# Fitting a nanobody to an Asp23/Gls24 family protein

A surface that mixes nonpolar and charged side chains poses a chemical problem: a binder must shield the nonpolar groups from water without burying charges that have no partner. The target here, an Asp23/Gls24 family envelope stress response protein from Chloroflexota, presents such a surface on its helices and neighbouring loops. All structures and binding outcomes below are computed, and none is measured.

Target sequence: MNDQVSEKDISKTTISPEVLHKITRLTTLSVQGVSRMASVKNSLAQVFAQENAQGTKVLIKDDKVYADVYVVLFSDMNVRDISREIQERVSRAITEMVGLAVGGVNIHIMDIDFHA

Starting nanobody: EVQLLESGGGEVQPGGSLRLSCAASGFTLSTFLASWYRQAPGKQREWVSTIHIAGLTVYAESVKGRFTISRDNAKNTLYLQMSSLRAEDTAVYYCAAFDIAPPYDEGNPFAGKKYWGQGTLVTVKP

Backbone model:
């Protein structure tokens, strides 16, 4: 047998970065007080990516997911509370949906939306 | 009182189809993440598919294009439509539901809780 067919071994489960971005984005948008995902215009990865990665960056390192979430909140929200809610819900959703551990979720508040 | 009951497993020939069902009672399934997992003999439990509260479906690469997860809210039931079955799909299939609300969320007794079914066996034979 050749060396475990390492060049063609597809037995390892690989989670598409697009799946992780979608989970993160949809879970974030489900948190009360989040207006929208932020548009990250200066990110070359966002400009050239074939995946829908708006407002999120995802890295898998040592079988752990690290996510950066870029959001716009409504003006009457407690930023600390909303950030904690996003972090906890995103961590739980990733772990439950795809079975990967989460090493960290960082929240970046890029803007505040006003309805006036 | 909380219960997940899987059904629909059985023997099938390669290339065949099966539909698994998971009836939920004691809670509203549509407010949870709902997932299918499977465990082949001698292997660790493996994630198969999940349907998000908002309806997004995601699949492990090994089943993408062959399996379809769905949810019927009126029946409080999760489904897994399996097609183009292969020998490597032989496993006990488990239904799971998880409320991703933080456990300090007052007024939600299910916050942060995860529930598992007992499993249903799928055997793909040559």
């Amino acid at each position: 047998m050749n060396d475990q067919v390492s060049e063609k071994d597809i037995s390892k489960t690989t989670i598409s970065p697009e799946v992780l971005h979608k989970i993160t984005r949809l879970t974030t948008l489900s948190v009360q007080g989040v207006s929208r995902m932020a548009s990250v215009k200066n990110s070359l990865a966002q400009v050239f990516a074939q995946e829908n990665a708006q407002g999120t960056k995802v890295l898998i390192k040592d079988d752990k997911v690290y996510a950066d979430v870029y959001v716009v909140l409504f003006s009457d929200m407690n930023v600390r509370d909303i950030s904690r809610e996003i972090q906890e819900r995103v961590s739980r959703a990733i772990t439950e949906m795809v079975g990967l551990a989460v090493g960290g979720v960082n929240i970046h508040i890029m803007d505040i939306d006003f309805h006036a | 009182e909380v219960q997940l009951l899987e059904s629909g497993g059985g023997e099938v020939q390669p290339g065949g189809s099966l539909r698994l069902s998971c009836a939920a009672s004691g809670f509203t399934l549509s407010t949870f993440l709902a997932s299918w997992y499977r465990q082949a003999p001698g292997k660790q439990r493996e994630w198969v598919s999940t349907i998000h509260i908002a309806g997004l479906t995601v699949y492990a690469e090994s089943v993408k294009g062959r399996f379809t997860i769905s949810r019927d809210n009126a029946k409080n039931t999760l489904y897994l439509q399996m097609s183009s079955l292969r020998a490597e799909d032989t496993a006990v299939y488990y239904c799971a539901a998880f409320d991703i609300a933080p456990p300090y969320d007052e007024g939600n007794p299910f916050a942060g809780k995860k529930y598992w079914g007992q499993g249903t066996l799928v055997t793909v034979k040559p």

Numbering runs sequentially along each chain and follows no antibody scheme. Each variant is built from, and compared with, the best design so far, called the reference.

## P102Q/K114N

In the binder's CDR3 loop, P102 rests against target E85 and E88, while K114 forms a salt bridge with target E96. The P102Q/K114N variant is predicted to bind less avidly than the reference.

It has no reliable bound pose. Losing proline's rigidity or lysine's charge could be responsible, but the paired edits cannot be separated.

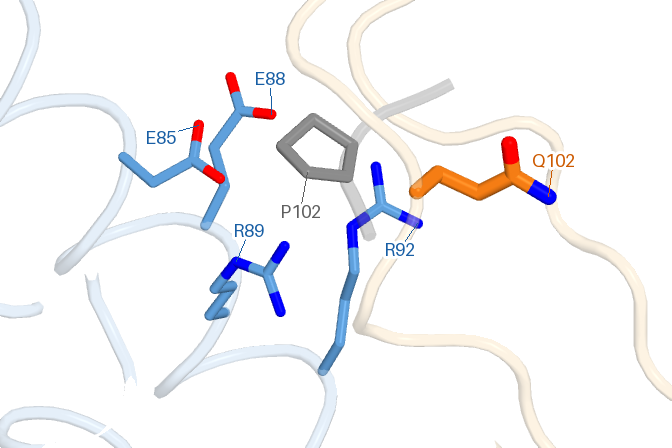
P102Q near target E85, E88, R89 and R92, with the variant overlaid on the earlier pose, the old side chain gray, the new one orange and target residues blue. Throughout, dashed lines are the polar contacts of just the one model drawn; a bond that most other predictions lack is treated as absent in the text.

## H52T

Binder H52, in CDR2, touches target L26 and M97 and hydrogen-bonds to target T27. With H52T in place, the binder is predicted to fall far short of the reference.

No dependable pose emerges. Threonine can still form hydrogen bonds, but its short, branched side chain probably cannot fill the space of a ring.

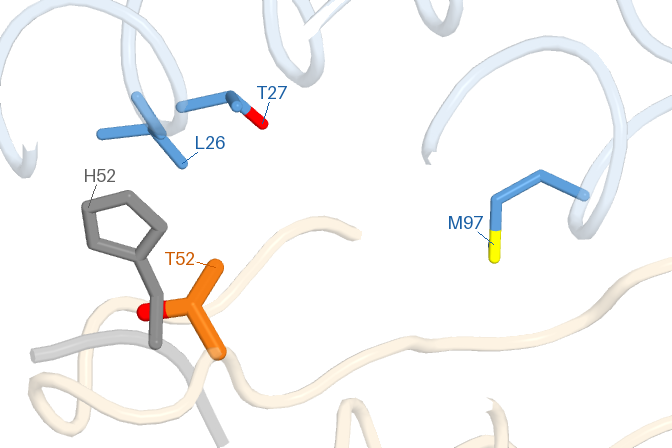
H52T beside target L26, T27 and M97.

## H52F

This edit replaces the same histidine, the hydrogen-bond partner of target T27, with a nonpolar ring. H52F leaves the nanobody a stronger predicted binder, and the variant becomes the reference.

Binder F52 contacts target I23, L26, T27 and M97. The pose shifts, and the binder's framework residue Y37 gains contact with target I10 and M97, including a hydrogen bond to the latter's backbone. Phenylalanine likely suits this largely nonpolar patch, though the shift may also contribute.

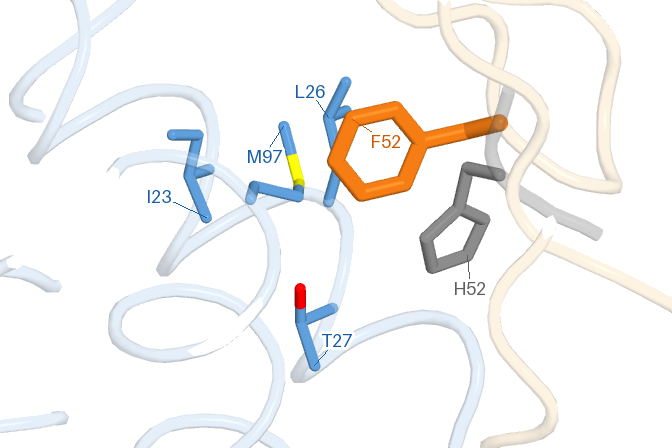
H52F among target I23, L26, T27 and M97.

## P103T

Binder P103, in CDR3, makes no persistent target contact in the current pose. With P103T introduced, the computed affinity holds roughly steady, and the reference keeps proline.

Threonine finds no lasting partner either, which probably explains the indifference.

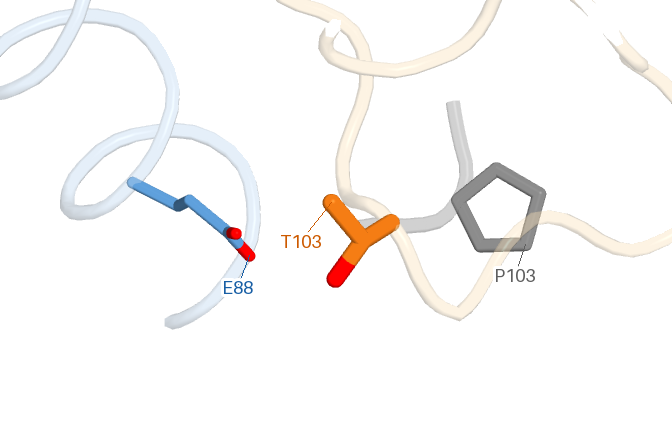
P103T near target E88, with the unedited binder overlaid on the variant's pose.

## L56Q/Y104R

Binder L56, in CDR2, touches target L26, while Y104, in CDR3, lies against target E88 and R92. The predicted effect of L56Q/Y104R on binding is a large improvement, and both edits join the reference.

Binder Q56 still touches target L26. Binder R104 forms salt bridges with target E85 and E88, despite the nearby positive charge of target R84, and the backbone of binder I100 gains a hydrogen bond to target R92. Charge pairing is a plausible cause, although this variant isolates neither edit.

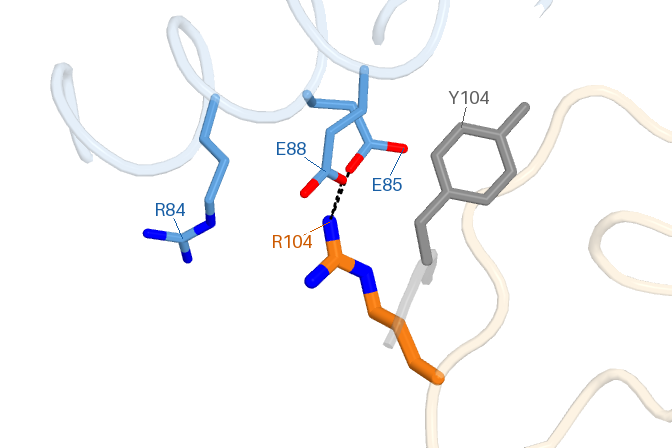
Y104R with target R84, E85 and E88, the earlier binder overlaid on the new pose.

## V58I

Binder V58, in CDR2, now sits against target K22. The V58I variant is expected to bind about as well as the reference and is not carried forward.

Isoleucine also reaches target I23. Binder K64 gains a salt bridge to target E18 but approaches the like-charged target K22, and binder T57 and I100 lose backbone hydrogen bonds. These gains and losses may cancel.

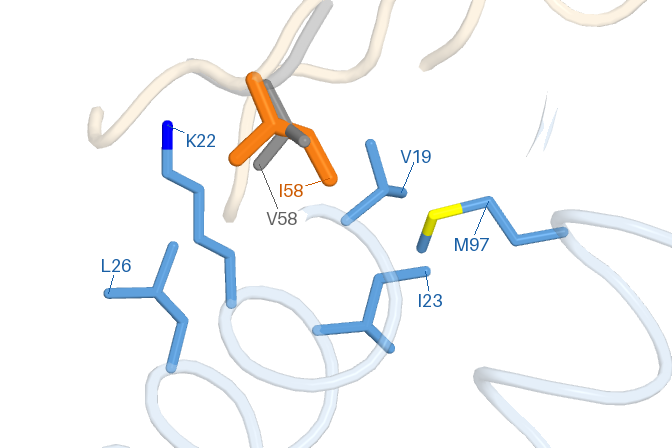
V58I among target V19, K22, I23, L26 and M97.

## F52H

Binder F52 lies against target L26 and T27, and this edit restores the original histidine. With F52H in place, the modelled binder underperforms the reference, so phenylalanine stays.

Histidine touches target L26 and hydrogen-bonds to both the side chain and backbone of target T27, while binder I100 loses its backbone bond. A polar group must give up water to enter an interface, and the new bonds may not repay that cost.

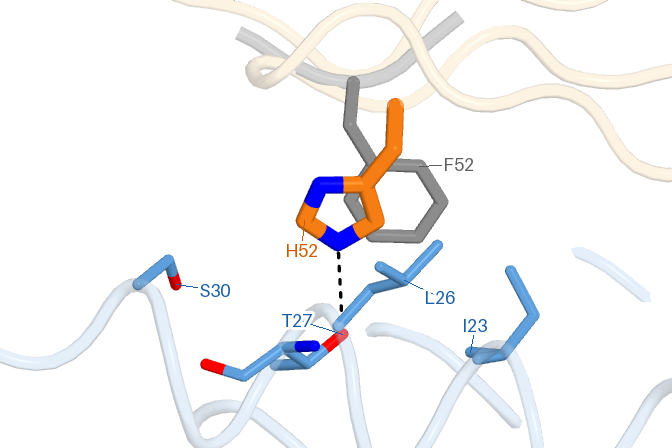
F52H beside target I23, L26, T27 and S30.

## F52I

Here the binder's ring against target L26 and T27 gives way to an aliphatic side chain. F52I leaves the nanobody a much weaker binder in the prediction.

The variant cannot be placed with confidence. Isoleucine, like threonine, branches next to the backbone and lacks a ring, suggesting that this position needs a flat shape and that hydrophobicity alone is insufficient.

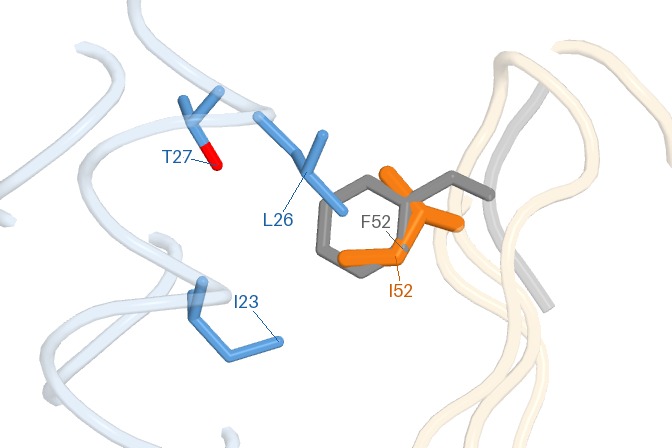
F52I near target I23, L26 and T27.

## F98L

Binder F98, in CDR3, rests on target R92 and E96. With F98L introduced, predicted affinity is essentially unchanged, and the reference stands.

Leucine retains contact only with target E96, while binder I100 trades its backbone bond to target R92 for packing against it. That neighbour may compensate for the missing ring.

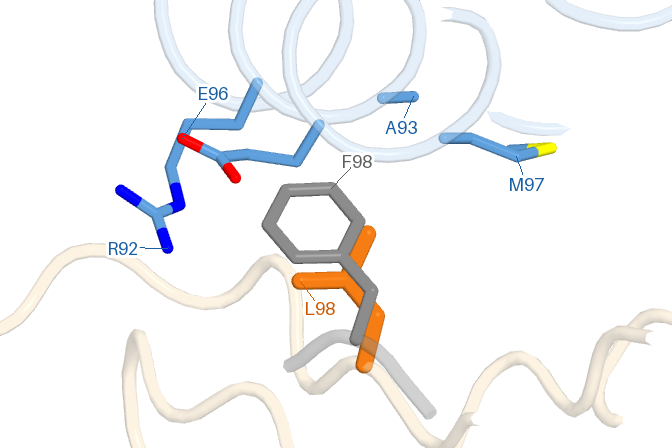
F98L with target R92, A93, E96 and M97.

## I100D

Binder I100, in CDR3, touches target R89 and A93, and its backbone bonds to target R92. Judged against the reference, the computed effect of I100D is a reduction in binding.

Aspartate forms a salt bridge with target R89 but gives up the original contacts. Binder P102 also loses target E88, and binder R104 loses its bridge to target E85. The new ion pair probably cannot offset the lost packing and the cost of dehydrating a carboxylate.

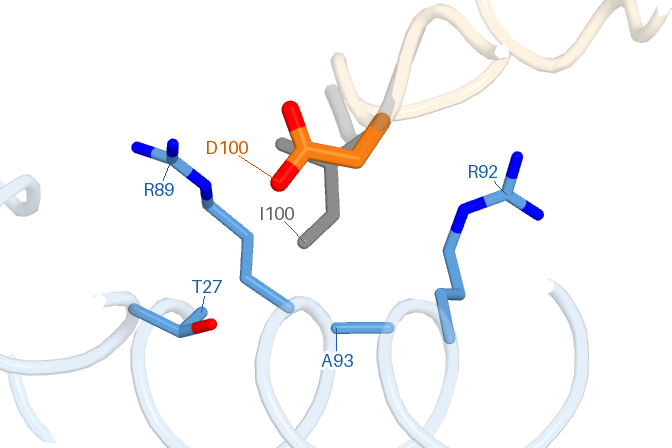
I100D among target T27, R89, R92 and A93.

## F98Y

This edit adds a hydroxyl to the binder ring that contacts target R92 and E96. The F98Y variant is predicted to bind about as avidly as the reference, which is retained.

Tyrosine touches target E96 and M97. Target R92 gains packing from binder I100 but loses a hydrogen bond to the backbone of binder G112. Position 98 seems to accept several bulky side chains.

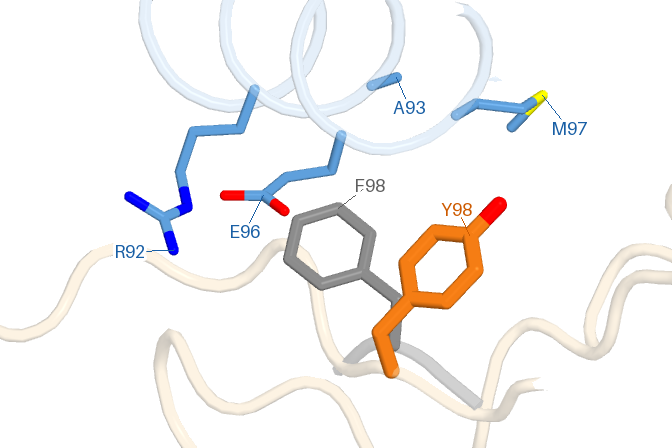
F98Y beside target R92, A93, E96 and M97.

## V58Y

Binder V58, against target K22, is exchanged for a much larger residue. With V58Y in place, the binder is expected to underperform the reference by a wide margin.

There is no trustworthy pose to inspect. Since valine and isoleucine are both accommodated, tyrosine may simply be too large for the space beside the helix.

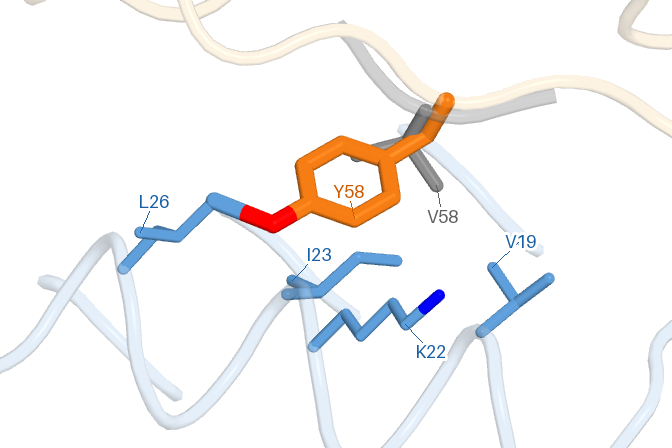
V58Y near target V19, K22, I23 and L26.

## R104S/K114R

Binder R104 pairs with target E85 and E88. Binder K114 pairs with target E96 and hydrogen-bonds to that residue's backbone and to target Q4. R104S/K114R leaves the nanobody a weaker predicted binder.

Serine makes no stable contact, whereas binder R114 preserves the salt bridge and bonds to the backbones of target V5 and E96. The lost bridges at position 104 are the likelier cause, but the edits are not tested separately.

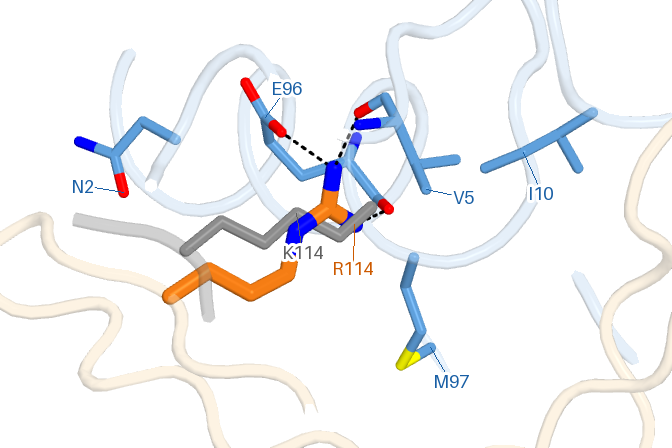
K114R with target N2, V5, I10, E96 and M97.

## R104H

This edit changes only the binder arginine that bridges target E85 and E88. With R104H introduced, the modelled affinity falls below that of the reference.

Histidine, shorter and mostly uncharged at neutral pH, holds no steady contact. This supports the inference that arginine's reach and charge matter here.

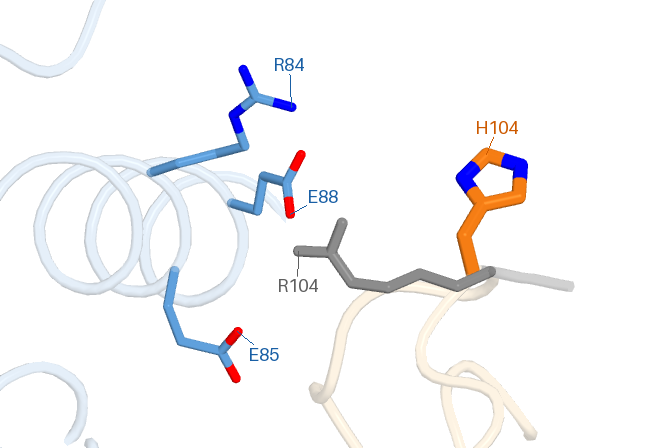
R104H beside target R84, E85 and E88.

## I100K/P103Q

Binder I100 contacts target R89, A93 and, through its backbone, R92, which binder P103 only grazes. The predicted effect of I100K/P103Q is about neutral, and neither edit is kept.

Lysine lies against target R89 despite their like charges, and glutamine has no regular partner. Binder F98 gains contact with target A93 and M97, and the backbone of binder D99 bonds to target R92. These gains and lysine's long hydrocarbon stem may balance the losses, which include the bridge from binder R104 to target E85.

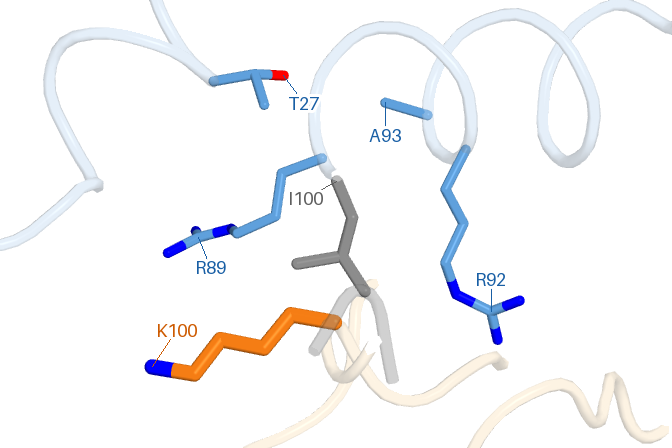
I100K among target T27, R89, R92 and A93.

## What this target wants from a binder

The best design overall carries H52F/L56Q/Y104R. It is predicted to bind far better than the starting nanobody, through a confidently modelled interface.

Final sequence: EVQLLESGGGEVQPGGSLRLSCAASGFTLSTFLASWYRQAPGKQREWVSTIFIAGQTVYAESVKGRFTISRDNAKNTLYLQMSSLRAEDTAVYYCAAFDIAPPRDEGNPFAGKKYWGQGTLVTVKP

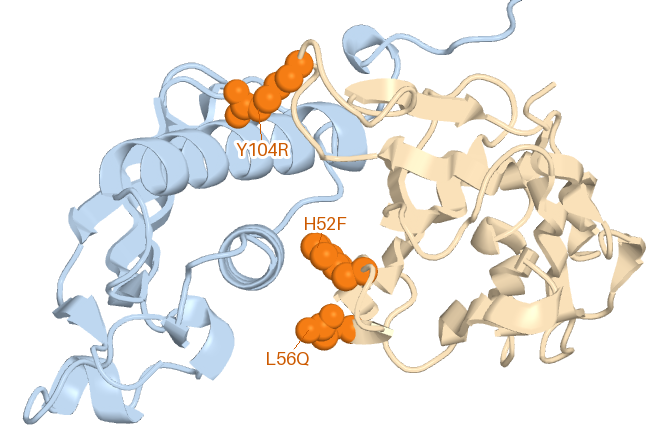
The final complex, with the target pale blue, the binder pale orange and the side chains changed by H52F/L56Q/Y104R as orange spheres.

The predictions favor a flat, nonpolar ring at binder position 52, against target L26 and T27, and a long, positive side chain at 104, facing target E85 and E88. They support keeping valine or isoleucine at 58 and a side chain able to pack against target R89 at 100. Binder positions 98 and 103 are more permissive, and the separate contribution of Q56 is unknown.

In the modelled complex, binder Y37, W47 and T50 also gather around target M97, and binder K114 pairs with target E96, although no single edit tests these contacts.

The predictions disfavor threonine or isoleucine at binder position 52, tyrosine at 58, aspartate at 100 and short, neutral residues at 104. They also caution against trading good nonpolar packing for an extra hydrogen bond or salt bridge.